The target was a YgiT-type zinc finger protein from Bacillaceae.

Target sequence: MRAVKEMSHTMLEIPCRCGENADKRVGDVEHVVGSKKVTVKNVPHYYCDTCGTASYSSDVQVSDLLKRAYAENLNEISYIS

Starting minibinder sequence: QLDIEEIIKKIFEYLKEKFEEILGEDDFIIESYEPFIDKDGNFWIIFNVRSKDGNRYKFKVLYIPNDDEPIFYIFFIRFYEKQ

All structures and binding effects were computed rather than measured, each verdict reflecting how a modelled interface was rated.

The variant K18N was a poorer predicted binder than the starting design, which remained the baseline, or best design so far. In the binder's first helix, K18 had rested against target E6 and formed a salt bridge with it. Asparagine is too short and lacks the charge to do the same, a plausible cause, although the variant could not be placed reliably on the target.

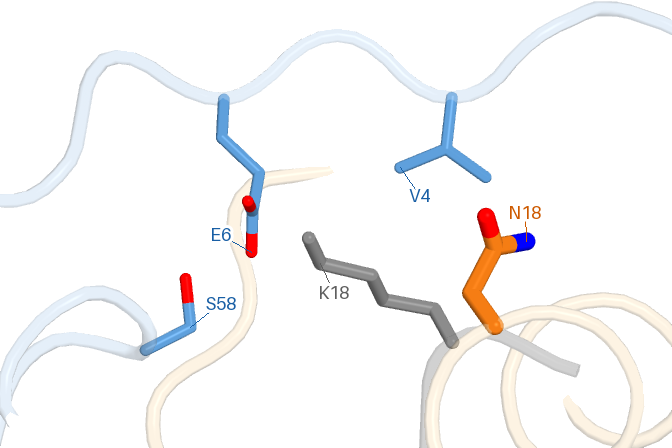
K18N overlaid on the baseline pose near target V4, E6 and S58, with the old side chain gray, the new one orange and target residues blue. Here and below, any dashes link polar atoms that lie close in one sampled model; the text follows the consensus of the predictions, so the two can differ.

Combining K18Q with F75L was predicted to diminish binding and was dropped. Glutamine removed the charge facing target E6, while leucine replaced a ring on the binder's fourth strand that had contacted target S8, M11, I14, Y46, Y56 and S57. Either loss could have mattered, and no dependable complex emerged to distinguish them.

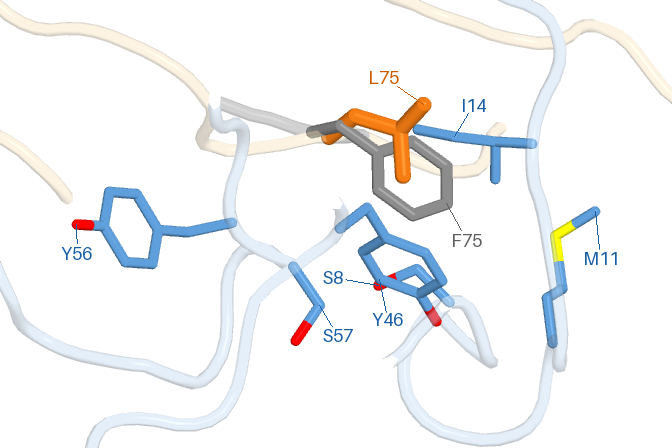
F75L overlaid on the baseline pose among target M11, I14, Y46 and Y56.

F72Q and R78L, both in the fourth strand, were together predicted to be deleterious. Binder F72 had only grazed target V4, K5 and E6, and binder R78 had no consistent partner. With the variant's placement uncertain, the contacts did not explain the decline, and the baseline stood.

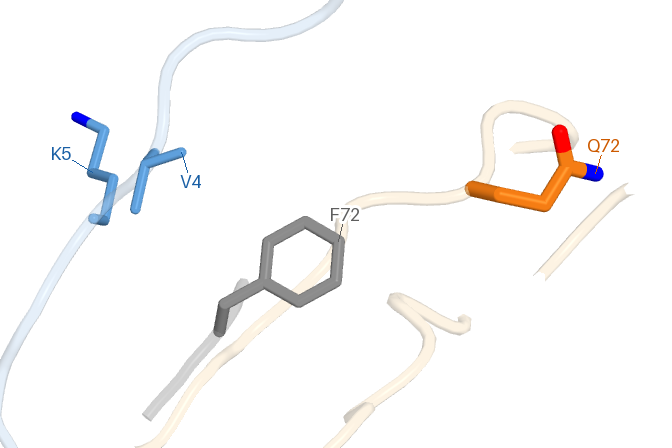
F72Q overlaid on the baseline pose beside target V4 and K5.

A variant carrying E25R and F76K was expected to be a weaker binder and was set aside. The binder's loop residue E25 had formed a salt bridge with target K67, which arginine would tend to repel. Binder F76 had paired its backbone with target Y56 and leaned on target V62, a nonpolar neighbour ill suited to lysine. Both were plausible liabilities, but the new binding mode was unresolved.

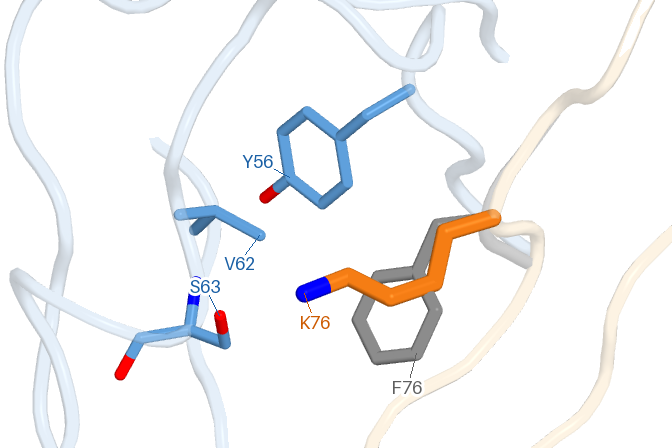
F76K overlaid on the baseline pose near target Y56, V62 and S63.

K9E with Y73E was predicted to boost binding greatly, and this variant became the baseline. Binder position 9, in the first helix, had no lasting target contact before or after. On the fourth strand, Y73 had lain against target M7, S8 and M11, whereas glutamate concentrated on S8 and hydrogen-bonded to it. Binder F76 also gained packing against target Y56, S63 and L66, though binder Y14, F36 and F75 gave up some contact. A carboxylate suits a serine hydroxyl and may have helped the strand settle, but neither mutation was tested alone.

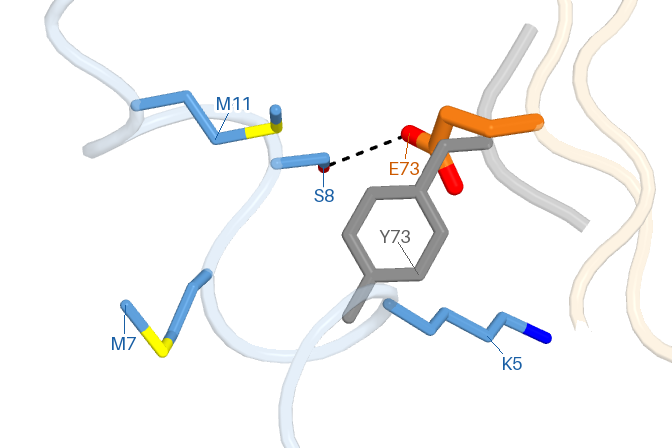
Y73E with target K5, M7, S8 and M11.

The pairing of D68Y and F76H gave a much poorer predicted binder and was discarded. The binder's loop residue D68 had no regular partner, while its F76 had sat against target Y56, V62, S63 and L66. Smaller, more polar histidine probably suited that largely hydrophobic patch badly, though the variant's pose was uncertain and D68Y may have contributed.

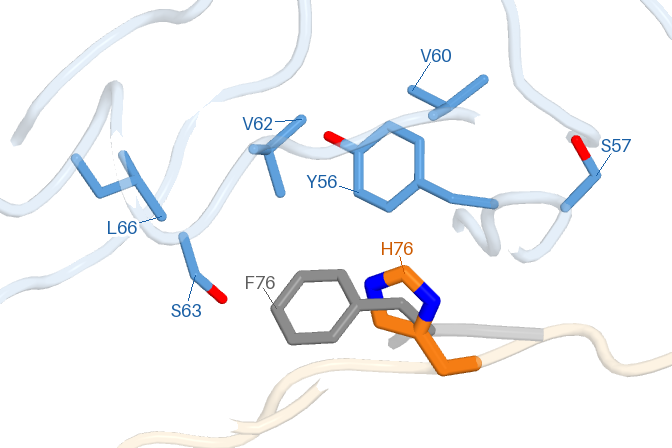
F76H near target Y56, V62, S63 and L66.

W44E together with E81Q was predicted to be strongly deleterious, leaving the baseline unchanged. W44, on the binder's second strand, had covered target I14 and P15, and the binder's loop residue E81 had touched target V33 and Y70. Neither replacement held a contact, and the binder adopted a different pose. Putting a charge where a broad ring had met nonpolar residues seemed the likelier cause.

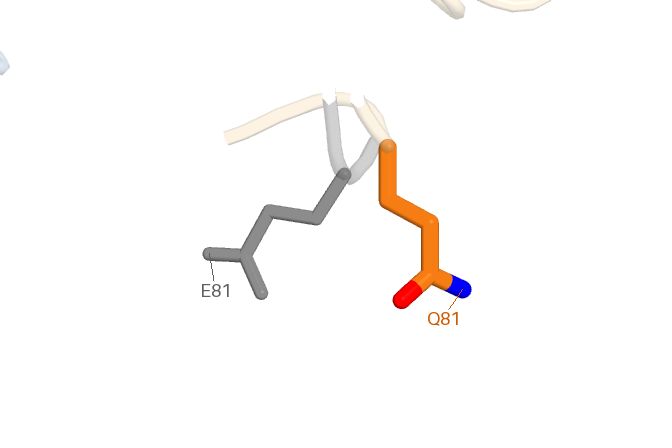
E81Q with the old binder overlaid on the new pose and no target residue near enough to draw.

Mutating two fourth-strand neighbours, I74T and F75I, was predicted to diminish binding sharply, and neither was kept. Binder I74 had shared a backbone hydrogen bond with target S58, while binder F75 had nestled among target I14, Y46, Y56 and S57. No trustworthy pose was found. Isoleucine may have filled the ring's site poorly, and threonine's polarity may have added to the cost.

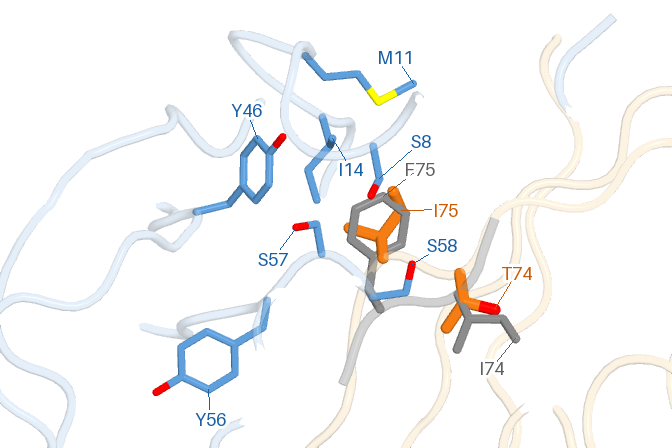
I74T and F75I with target I14, Y46, Y56, S57 and S58.

R78P, on its own, was predicted to be beneficial and entered the baseline. Where arginine had found no stable partner, proline on the fourth strand packed against target H31, Y56 and L66. The pose shifted, bringing binder F36, F75 and I77 against target P15, M11 and S55, respectively, while binder F76 and F79 lost some packing. Proline often disrupts strands, but here its compact nonpolar ring apparently fitted a hydrophobic surface that arginine could not use.

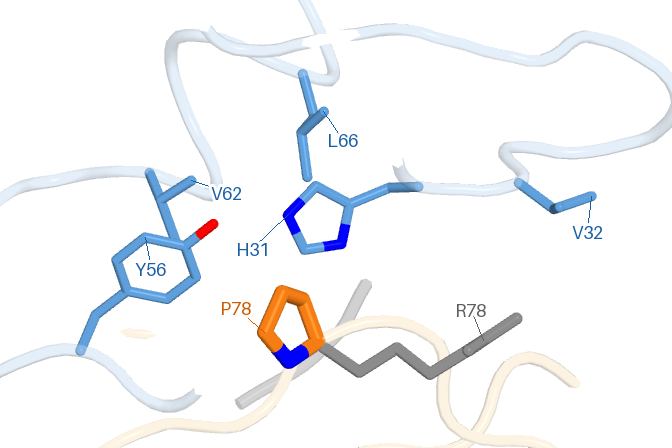
R78P among target H31, V32, Y56, V62 and L66.

The single mutation I74L was expected to make a much weaker binder and was rejected. Leucine kept the backbone hydrogen bond to target S58 but no longer packed against that residue. The binder also moved, separating its I22, L23 and W44 from target S58, K67 and I14, respectively. Isoleucine branches at the beta carbon, which favors strand geometry, so moving the branch outward may have unsettled the strand's fit.

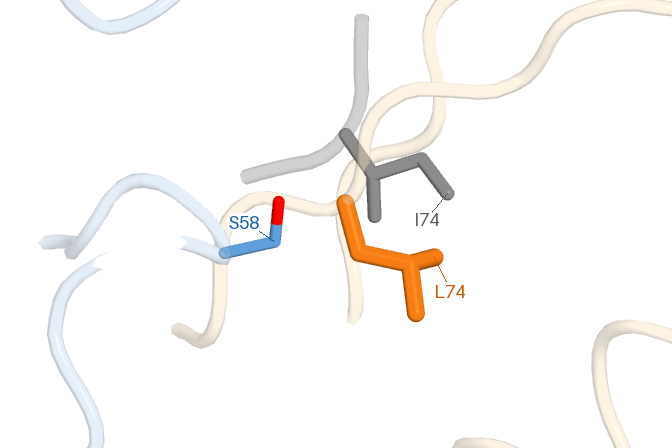
I74L beside target S58.

N55W plus I77T yielded a better predicted binder, and both mutations were carried forward. On the binder's third strand, tryptophan reached target V33, L66 and K67, where asparagine had made no persistent contact. On the fourth, threonine exchanged isoleucine's packing against target S55 for hydrogen bonds to S55 and the backbone of target A54. Binder D53 and Y57 gained polar links to target K67, and binder K39 to the backbone of target G19, while binder P78 and F79 ceded some packing. Both hydrophobic cover and better polar matching could have helped, and their shares were not separated.

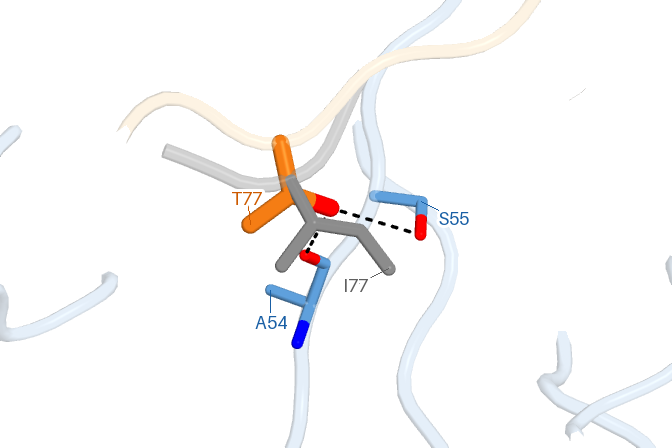
I77T with target A54 and S55.

K10L, in the first helix, was predicted to be neutral and was not adopted. Neither lysine nor leucine engaged the target consistently, which probably explained the indifference.

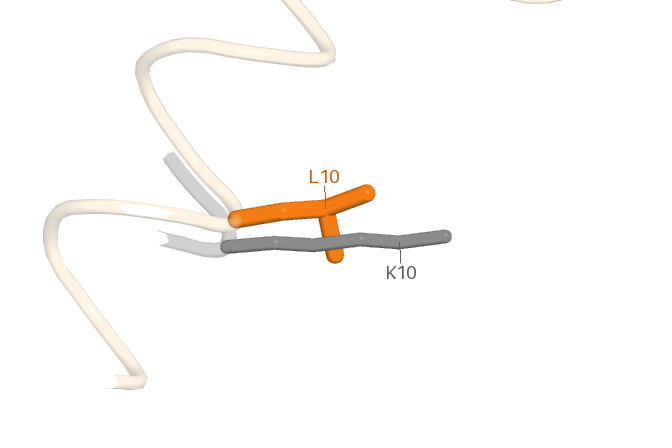
K10L, with no target residue close enough to show.

With N48Y and F76M, binding was predicted to diminish greatly, so the baseline held. Binder position 48, on the second strand, stayed out of regular contact. Methionine preserved the backbone pairing with target Y56 but lost the ring's packing on target Y56, S57 and S58, and binder F36 and K39 lost their partners. This suggested that hydrophobicity without a ring was insufficient, although every replacement of F76 came with a second mutation.

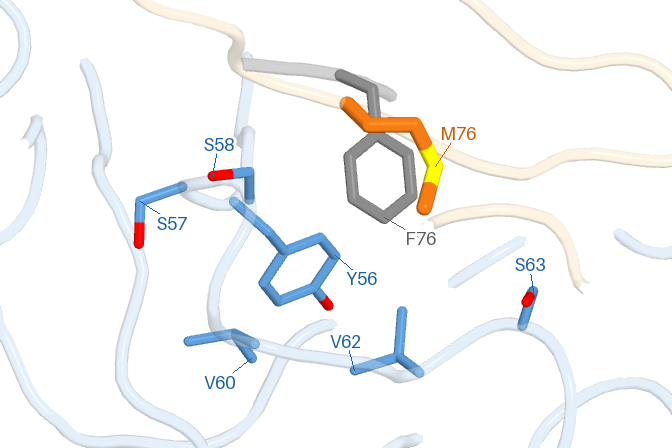
F76M near target Y56, S57, S58 and V62.

The variant bearing W55F and I71L was a far poorer predicted binder and was not retained. Phenylalanine still met target V33, L66 and K67, and the fourth-strand leucine merely brushed target K5. However, binder Y57 lost its hydrogen bond to target K67, and binder Y80 lost its hold on target G34 and Y70. The larger tryptophan may have supported these surrounding contacts, though an effect of I71L could not be excluded.

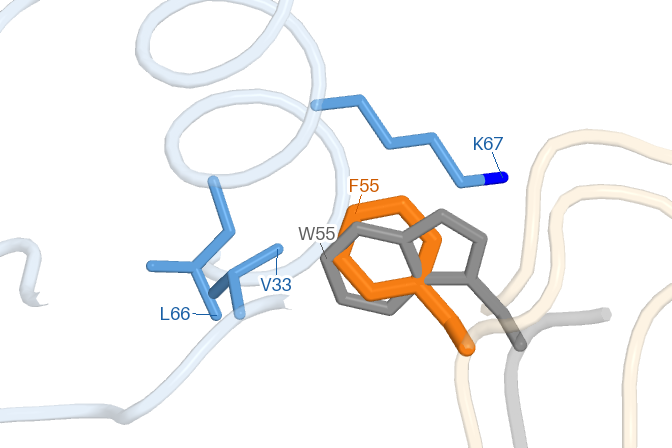
W55F with target V33, L66 and K67.

I71E was expected to bind about as well as the baseline, which stayed in place. Neither side chain had a steady target partner, and new packing by binder P78 and K82, on target H31 and G34, brought no clear benefit. Tolerance of a charge here hinted that W55F had been the costlier mutation in the preceding variant.

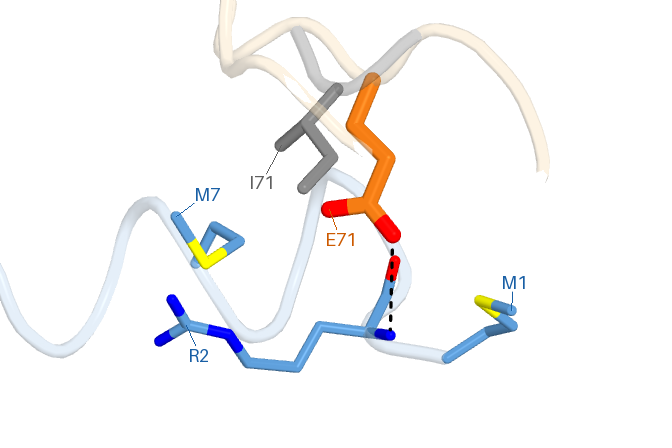
I71E with target M1, R2 and M7.

F75M was predicted to be highly deleterious, and phenylalanine was kept. Methionine still touched target I14, Y46, Y56 and S57, trading target M11 for S8, so the contacts alone hardly explained so large a drop. A flat, rigid ring probably fitted beside the target's tyrosines better than an aliphatic chain, consistent with the earlier variants containing leucine or isoleucine here.

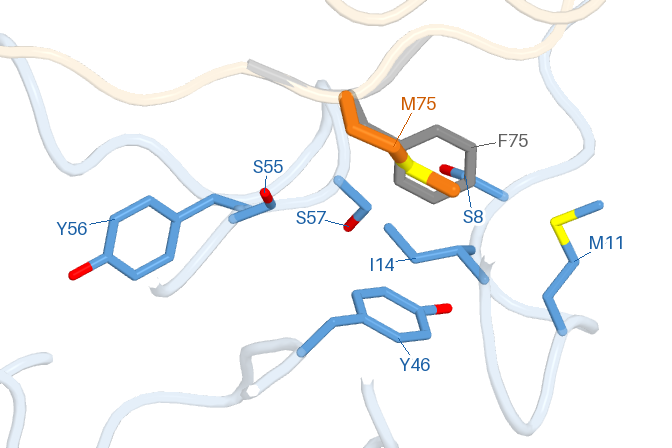
F75M among target S8, M11, I14, Y46, Y56 and S57.

For I74V the predicted effect was neutral, and the baseline kept isoleucine. Valine maintained both the backbone hydrogen bond and the packing with target S58. Set beside the variants with leucine and polar threonine, this suggested a preference for a nonpolar, beta-branched side chain.

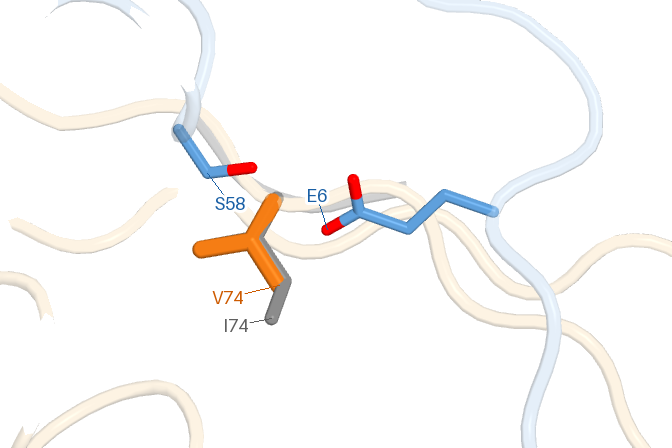
I74V near target E6 and S58.

The best design overall carried K9E, N55W, Y73E, I77T and R78P, and was a far better predicted binder than the start, with a confidently modelled interface.

Final sequence: QLDIEEIIEKIFEYLKEKFEEILGEDDFIIESYEPFIDKDGNFWIIFNVRSKDGWRYKFKVLYIPNDDEPIFEIFFTPFYEKQ

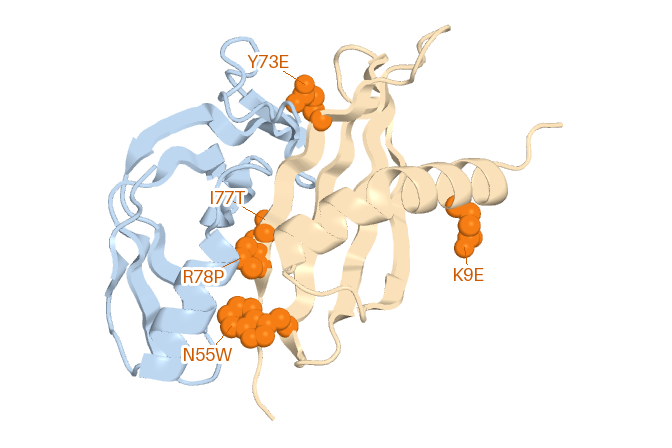
The whole final complex, with the target pale blue, the binder pale orange and side chains that differ from the start as orange spheres.

The predictions favored a binder whose fourth strand paired with the backbone of target Y56 and S58. Along that strand, they preferred isoleucine or valine at 74, phenylalanine at 75 against target M11, I14, Y46 and Y56, and proline at 78 against target Y56, V62 and L66. Phenylalanine at binder position 76, a hydrogen-bonding threonine at 77 and tryptophan at 55, over target V33, L66 and K67, were also favored, though only on evidence from paired mutations. Binder E9 and E73 arrived together with a large gain, yet neither held a steady contact in the final complex.

Around this core, the favored design kept binder W44 on target M11, I14 and P15, binder Y80 at target G34 and Y70, and the binder's acidic E34 and D53 opposite target R17 and K67. The predictions argued against leucine at binder position 74 and aliphatic substitutes at 75 and, less directly, against replacing F76, putting a charge at 44 or shrinking W55. Even chemically conservative swaps were costly in the core, whereas K10L and I71E, outside the steady interface, changed little.